Client: The target is an ABM domain-containing protein from Actinomycetota: MMATQVVRHFSSAVDPSDVDRVRRLFLEDVRPAFAGLPGCLGIELLINVTSNAGGLVDGMAMSRWESREAMDDALASRGVQEALVRITQFLRQEPVTRTFEVTA

The starting nanobody, numbered sequentially along the chain, is: QVQLQESGGGLVQPGGSLTLSCAASGYSDNTVALGWFRQAPGKENEGVAAIFVSDGSTTYADSVKGRFTISRDNAKDTVYLRMNSLKPEDTAIYYCASHEWDPPEPELKTYWGQGTQVTVSS

The predicted pose of the binder on its target:
Amino acid sequence: MMATQVVRHFSSAVDPSDVDRVRRLFLEDVRPAFAGLPGCLGIELLINVTSNAGGLVDGMAMSRWESREAMDDALASRGVQEALVRITQFLRQEPVTRTFEVTA
Amino acid sequence: QVQLQESGGGLVQPGGSLTLSCAASGYSDNTVALGWFRQAPGKENEGVAAIFVSDGSTTYADSVKGRFTISRDNAKDTVYLRMNSLKPEDTAIYYCASHEWDPPEPELKTYWGQGTQVTVSS
């Protein structure tokens, strides 16, 4: 029996002047907080390169997990919680989160 | 439910200093960090500083690094923001914030105080 993999999107927007700092925060804090957690298959930071309405830069942290349970457990970990607090300092929009099953 | 009460705002000249206080009650073991956000006229909220309850480490917005210091007393009921070298662009409503984790829901929740006005003008 195979557990269904899931993908989580965490989307928001930041000031253009903060993009480099957000990228560094991701590499220094976010990715290490996710690395090695059970069932984490990876996490990437995506930046919208086509449209940045309102003078902000749209971005997304996208993570992939072996199962929904693994994702839920990881998101409850202290390291991930603290990384999320650090990210919220840069967000100019309330983040939108969505979780998807991988069906194909 | 966490309750947050800010105080210490006011009018100050450029280059001046001000210390904000936040009295906090109703915190639980799920509190990840305490901090400050601000909202300038016509702008979105932005994070200013946070202090992590686990180890007391801090993070700051680049615009305030070296000028502002967040701290928390040993009783963990009060958070301070010491603001030095204030500039007109620091003019804003400052909100105390509590970042709470509510498992099993994978959602960090931020609770806000009522805000205190800081005005920096010559």
């Amino acid at each position: 029996m195979m557990a269904t993999q899931v993908v989580r999107h965490f989307s928001s927007a930041v000031d253009p002047s903060d993009v480099d700092r957000v990228r560094r925060l991701f590499l220094e804090d976010v990715r290490p907080a996710f690395a090695g957690l059970p069932g984490c298959l990876g996490i990437e930071l995506l930046i919208n390169v086509t449209s940045n309405a309102g003078g902000l830069v749209d971005g997304m942290a996208m993570s992939r997990w072996e199962s929904r349970e693994a994702m839920d457990d990881a998101l409850a970990s202290r390291g991930v919680q603290e990384a999320l607090v650090r990210i919220t300092q840069f967000l100019r929009q309330e983040p939108v989160t969505r979780t998807f099953e991988v069906t194909a | 439910q966490v309750q947050l009460q800010e105080s210490g705002g006011g009018l100050v000249q450029p280059g001046g200093s001000l210390t904000l206080s936040c009295a906090a009650s109703g915190y639980s073991d799920n509190t990840v960090a305490l901090g400050w956000f601000r909202q300038a006229p016509g702008k979105e909220n932005e994070g200013v500083a946070a202090i992590f309850v686990s180890d007391g480490s801090t993070t700051y917005a680049d615009s305030v690094k070296g000028r502002f210091t967040i701290s928390r007393d040993n009783a963990k009921d009060t958070v301070y923001l010491r603001m030095n070298s204030l500039k007109p662009e620091d003019t804003a409503i400052y909100y105390c914030a509590s970042h709470e984790w509510d498992p099993p829901e994978p959602e960090l929740k931020t609770y806000w105080g009522q805000g205190t006005q800081v005005t920096v003008s010559s």

Consultant: All the structures and binding effects here are predictions, not measurements, and may be mistaken.

Client: How does the binder edit Trp101→Tyr look for binding?

Consultant: Promising: predicted binding improves, and this mutant becomes the baseline. In the CDR3 loop, Trp101 lies against the target's Leu75, Ala76 and Gln81. Tyrosine keeps the contacts with Ala76 and Gln81. The smaller ring may fit this helical surface more comfortably, though no new contact explains the gain.

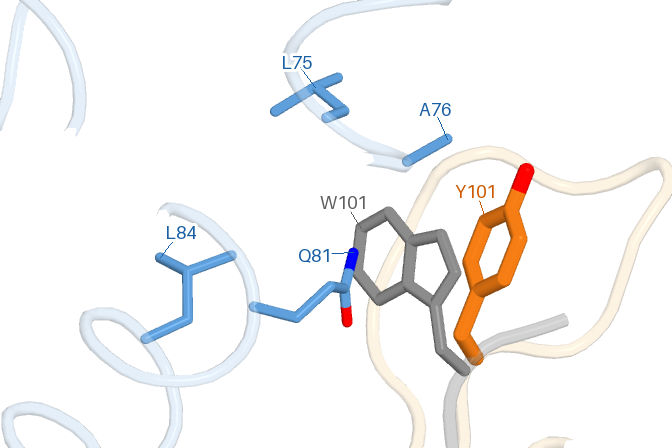
Trp101→Tyr near target Leu75, Ala76, Gln81 and Leu84, with the old side chain gray, the new one orange and target residues blue. Only one of the repeated predictions is pictured each time, with dashes for its possible hydrogen bonds; a bond that most other predictions lack is treated as absent in the text.

Client: Would a mutant with Thr31→Asn, Phe52→Tyr, Tyr101→His and Pro106→Thr beat the baseline?

Consultant: Probably not; it is predicted to fall short. His101 hydrogen-bonds to the target's Gln81 and Leu75 backbone. Tyr52 bonds to the backbone of target Glu82 but loses phenylalanine's contact with Arg86. Thr106 only grazes the target, as proline does, and position 31 makes no lasting contact. The new bonds may not repay the cost of shielding polar groups from water.

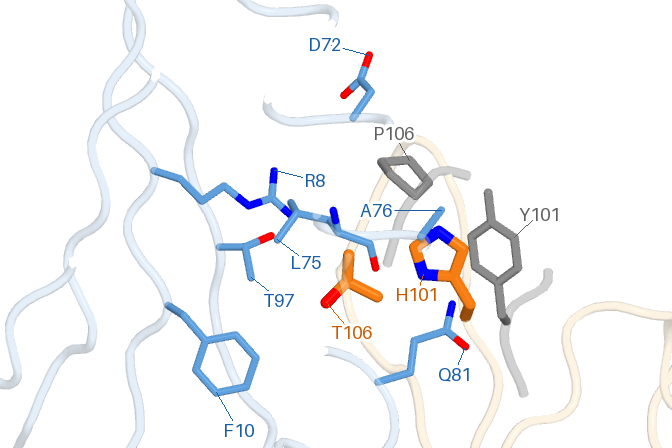
Tyr101→His and Pro106→Thr, with target Arg8, Asp72, Leu75, Gln81 and Thr97.

Client: Should we consider Ala33→Glu, Ala50→Ile, Phe52→Tyr and Leu108→His a downgrade?

Consultant: Yes, a large predicted downgrade, with no reliable placement on the target. In the baseline, all these binder residues touch or approach target Val85. Adding charge, polarity and bulk around a hydrophobic side chain plausibly spoils the fit, but no single edit can be blamed.

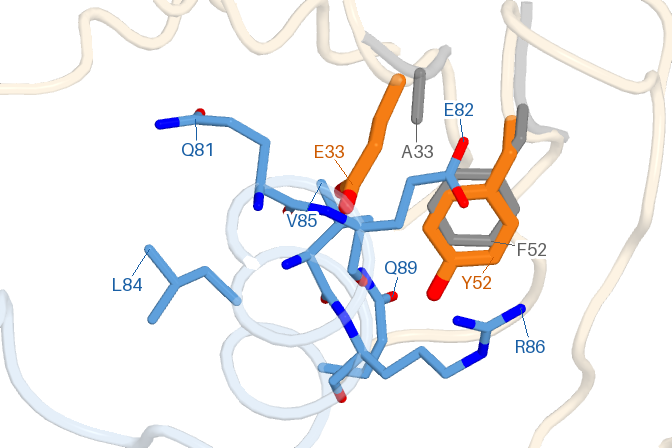
Phe52→Tyr and Ala33→Glu, laid onto the earlier design's pose, near target Glu82, Val85 and Arg86.

Client: Imagine the baseline with Ser54→Tyr, Lys109→Met and Thr110→Arg. How would its affinity compare?

Consultant: Its predicted affinity is lower. In CDR2, Tyr54 still rests against target Arg78 but gives up serine's hydrogen bond to Glu82. Arg110 goes from threonine's faint contact to a hydrogen bond with the backbone of target Thr88 and a salt bridge with Glu94. Position 109 has no steady contact either way. The lost bond may matter, but the edits' effects cannot be separated here.

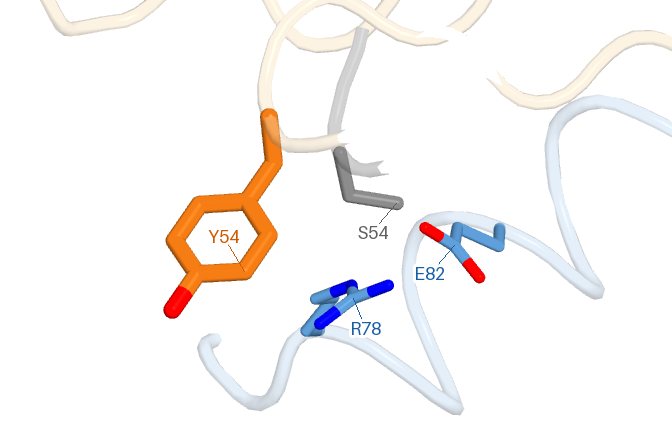
Ser54→Tyr beside target Arg78 and Glu82.

Client: Do Gly35→Ser, His99→Tyr, Pro106→Val and Thr110→Arg improve complementarity?

Consultant: Yes, modelled binding improves greatly, making this the new baseline. Where His99 meets only target Val85, tyrosine also reaches Thr88 and Gln89, hydrogen-bonding to the latter. Val106 settles against target Asp72 and Leu75, which proline only skims, and makes a backbone hydrogen bond with Arg8. Arg110 again engages the target's Thr88 backbone and Glu94, while Ser35 brushes Gln89. The credit belongs to the group for now.

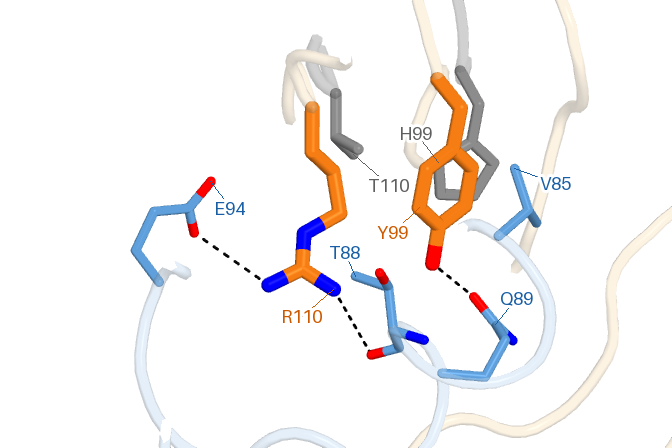
His99→Tyr and Thr110→Arg, with target Val85, Thr88, Gln89 and Glu94.

Client: What is the outlook for Ser35→Arg, Phe52→Tyr, Thr59→Ile and Leu108→Ile?

Consultant: Very poor; predicted binding deteriorates sharply, and no trustworthy binding arrangement emerges. In the baseline, Ser35 and Thr59 sit just within reach of target Gln89 and Arg86, respectively, while Phe52 and Leu108 flank Val85. A long, charged arginine may not fit where serine does, though that is only an inference.

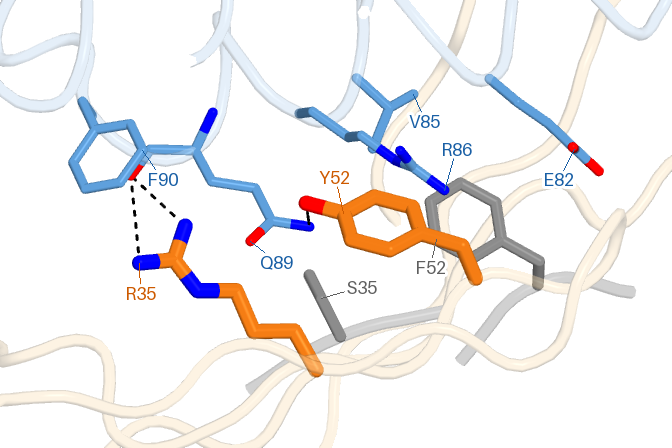
Phe52→Tyr and Ser35→Arg, with target Glu82, Val85, Arg86 and Gln89.

Client: If we built the mutant with just Tyr99→His, would it outdo the baseline?

Consultant: Probably not; its predicted binding is weaker. Histidine keeps target Val85 but loses Thr88 and Gln89, including the hydrogen bond. This reversal isolates Tyr99 as a contributor to the earlier gain, probably because its longer side chain carries a hydroxyl as far as Gln89.

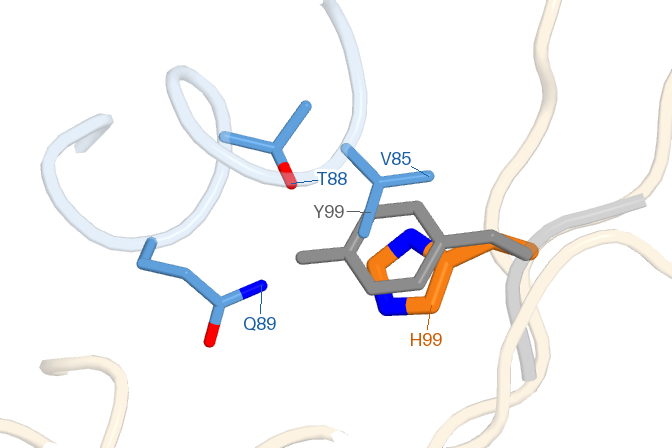
Tyr99→His near target Val85, Thr88 and Gln89.

Client: Is the mutant with Val53→Ala, Ser54→Tyr and Lys109→Met a step down?

Consultant: No, a predicted upgrade, and all three edits join the baseline. Tyr54 again gives up target Glu82, but now hydrogen-bonds to Arg78 as well as lying against it. Positions 53 and 109 make no steady contact before or after. Elsewhere, binder Glu107 gains a salt bridge with target Arg8 and contact with Thr97, while some packing by binder Val32, Tyr99 and Tyr101 drops away. Two of these edits appear in an earlier losing mutant, so context seems to matter.

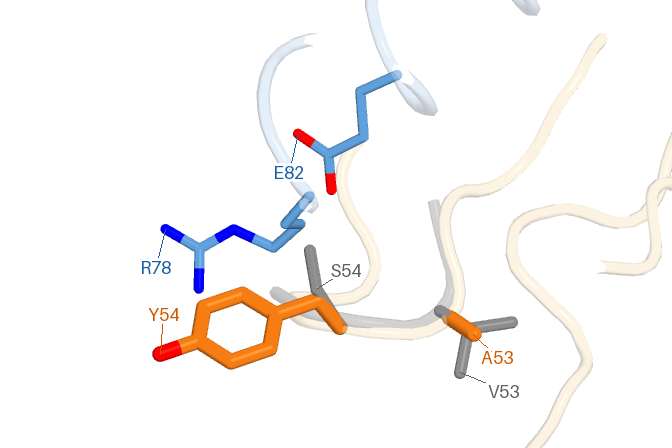
Ser54→Tyr and Val53→Ala, with target Arg78 and Glu82.

Client: Suppose the only difference is Tyr54→Ser. What happens to affinity?

Consultant: Computed affinity falls below the baseline's. Serine recovers the hydrogen bond to target Glu82 but lets go of Arg78. Tyrosine therefore earns its place in this background, perhaps because it offers the arginine both a broad ring and a hydrogen-bonding partner.

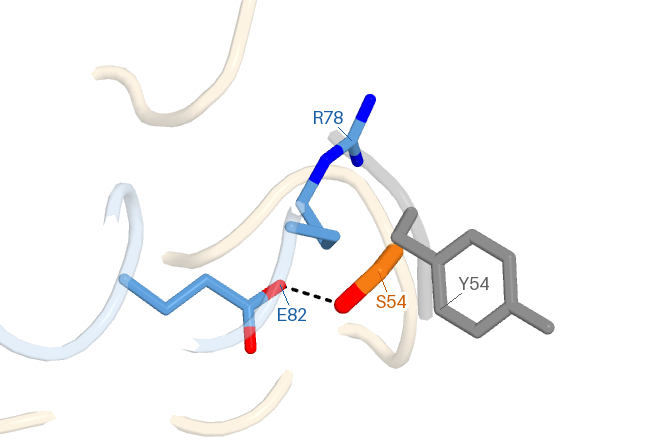
Tyr54→Ser next to target Arg78 and Glu82.

Client: Do Ser35→Gly, Tyr54→Ser, Tyr99→Phe and Tyr101→Phe make a better match to the target?

Consultant: No, predicted binding worsens greatly. Each edit removes a hydroxyl or the ring carrying it. Phe99 holds target Val85 but loses Thr88 and Gln89, and Gly35 also loses touch with Gln89. Ser54 stays beside target Arg78 but shifts its hydrogen bond to Glu82, while Phe101 adds contact with Leu75. The weakened hold on Gln89 is a plausible part of the decline.

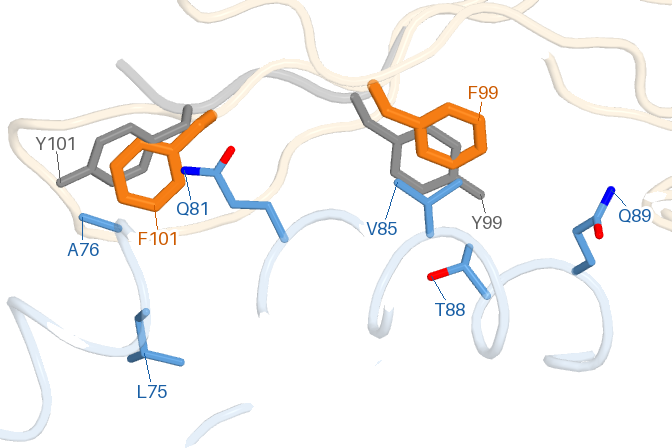
Tyr101→Phe and Tyr99→Phe, with target Leu75, Ala76, Gln81, Val85, Thr88 and Gln89.

Client: How does Tyr99→Thr look for binding?

Consultant: Very poor; modelled binding drops steeply. Threonine touches only target Val85, and binder Ala50 also loses its contact with Gln89. Contacts gained elsewhere do not compensate. Threonine has a hydroxyl, but apparently on too short a side chain: this position seems to need both reach and a polar tip.

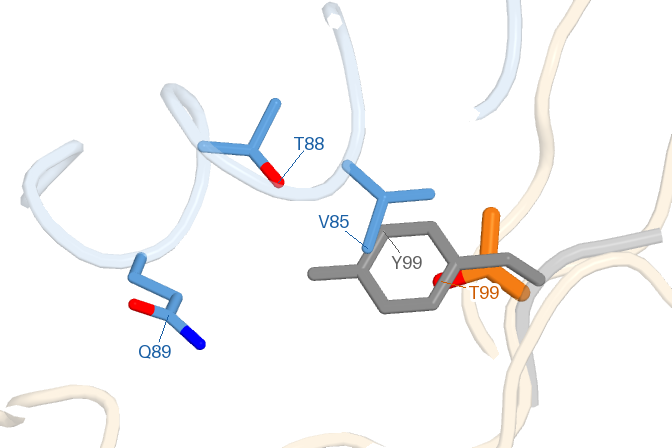
Tyr99→Thr, with target Val85, Thr88 and Gln89.

Client: Assuming we made Leu108→Thr, would it beat the baseline?

Consultant: Probably not; it is expected to bind less well. Leucine lightly touches target Gln81, Leu84 and Val85, whereas threonine grazes only Gln81. Neighbouring binder Glu107 also loses contact with target Thr97. Even loose hydrophobic cover over Leu84 and Val85 seems useful, and leucine may help position the loop.

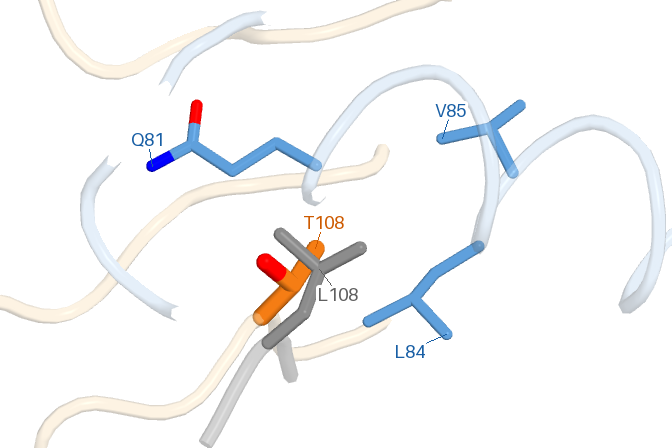
Leu108→Thr near target Gln81, Leu84 and Val85.

Client: Would Ser35→Tyr, Ala50→Lys, Ser57→Asn and Glu107→Asp count as a downgrade?

Consultant: Yes, a severe one in the predictions, which find no convincing complex. In the baseline, Ser35 and Ala50 sit by target Gln89, Ser57 skims Arg86, and Glu107 pairs with Arg8. Tyrosine and lysine could crowd Gln89, and the shorter aspartate might struggle to reach Arg8. Without a dependable structure, these remain guesses.

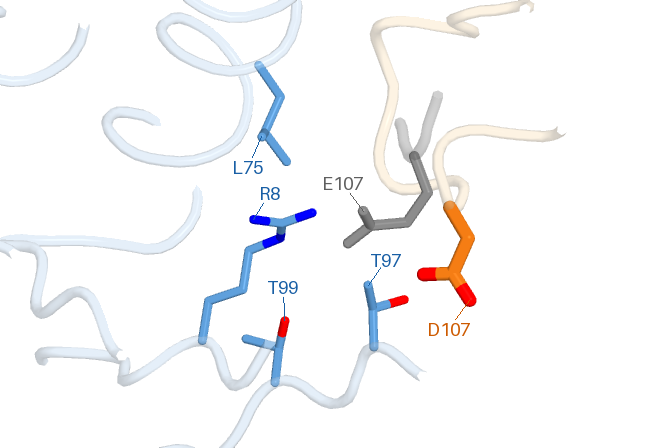
Glu107→Asp, laid onto the earlier design's pose, near target Arg8, Leu75 and Thr97.

Client: Picture a mutant differing only by Arg110→Lys. How would its affinity compare?

Consultant: Predicted affinity is roughly unchanged, so the baseline keeps arginine. Lysine preserves the salt bridge with target Glu94, although binder Val106 loses contact with Leu75. A positive charge on a long side chain appears sufficient here.

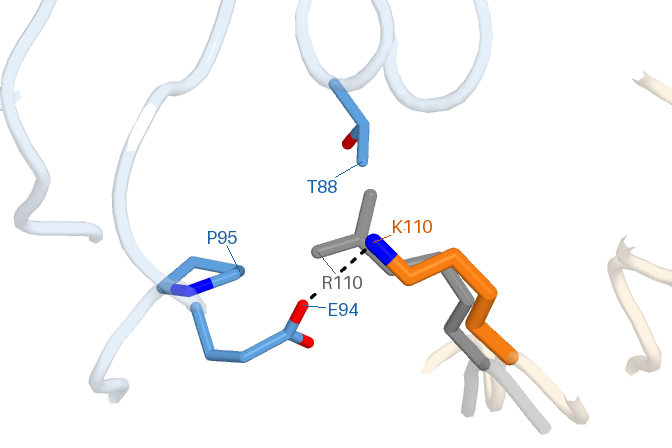
Arg110→Lys, with target Thr88, Glu94 and Pro95.

Client: Do Tyr54→Lys, Tyr101→Ile and Val106→Thr improve complementarity?

Consultant: No, computed binding becomes much worse. Lys54 loses the hydrogen bond to target Arg78 and puts a positive charge beside it. Ile101 keeps target Gln81 but loses Ala76. Thr106, about valine's size but more polar, only brushes target Asp72, Leu75 and Ala76. Contacts thin out at each position, so the blame may be shared.

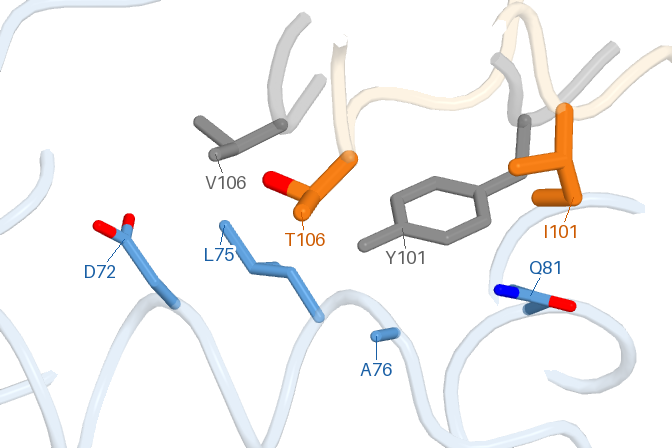
Tyr101→Ile and Val106→Thr, with target Asp72, Leu75, Ala76 and Gln81.

Client: And how does Tyr101→Phe look on its own?

Consultant: Poor; predicted binding deteriorates. Phenylalanine keeps target Ala76 and Gln81 and adds Leu75, while binder Glu107 loses contact with target Thr97. Tyrosine's hydroxyl shows no hydrogen bond to the target, so the contacts do not readily explain its advantage. As with tryptophan, touching more residues does not ensure a better prediction.

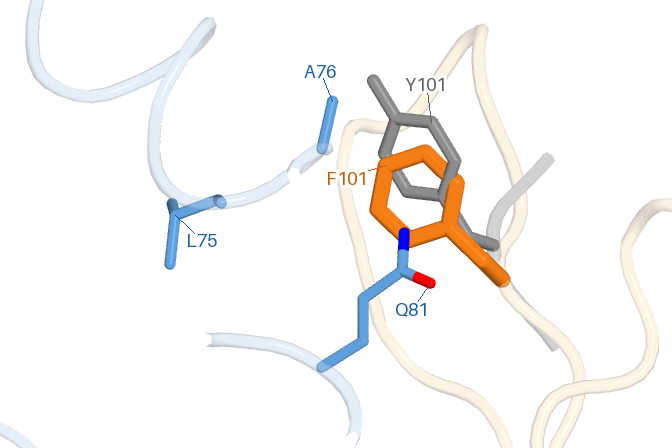
Tyr101→Phe beside target Leu75, Ala76 and Gln81.

Client: Which design comes out best overall?

Consultant: The one carrying Gly35→Ser, Val53→Ala, Ser54→Tyr, His99→Tyr, Trp101→Tyr, Pro106→Val, Lys109→Met and Thr110→Arg. It is predicted to bind far better than the starting nanobody, with a confidently modelled interface.

Its sequence is: QVQLQESGGGLVQPGGSLTLSCAASGYSDNTVALSWFRQAPGKENEGVAAIFAYDGSTTYADSVKGRFTISRDNAKDTVYLRMNSLKPEDTAIYYCASYEYDPPEVELMRYWGQGTQVTVSS

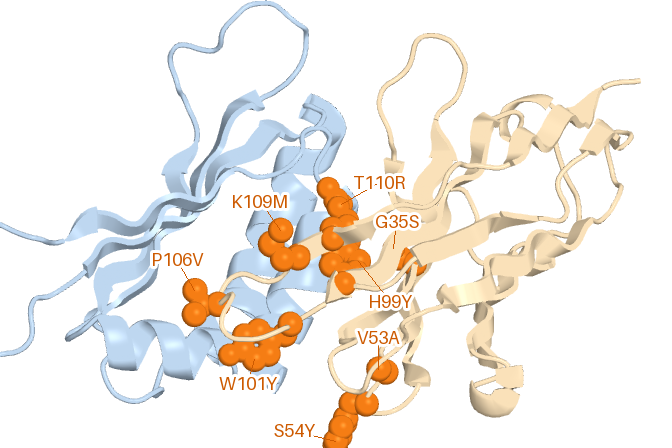
The whole final complex, with the target pale blue, the binder pale orange and the side chains that differ from the start as orange spheres.

Client: What does this target want from a binder?

Consultant: The predictions favor close cover of the target's helical surface around Val85 and Gln89. Binder Tyr99 is central, spanning Val85 and Thr88 and hydrogen-bonding to Gln89; histidine and threonine both do worse. Binder Ala33, Phe52 and Leu108 supply hydrophobic cover near Val85, and the backbone of framework Gly47 bonds to that of target Gln89.

They also favor tyrosine at binder position 54 against target Arg78, and at 101 against Ala76 and Gln81. Val106 covers target Asp72 and Leu75, though its benefit is never isolated. Opposite charges meet around this core: arginine or lysine at binder position 110 faces target Glu94, while binder Glu107, Glu46 and Asp62 pair with target Arg8, Arg92 and Arg21, respectively.

The predictions argue against shortening binder residue 99, making 108 small and polar, or giving up the tyrosines at 54 and 101. Bulky or charged residues at 33, 35 and 50 also look risky, as does tyrosine at 52, although that evidence comes only from mutants with several edits.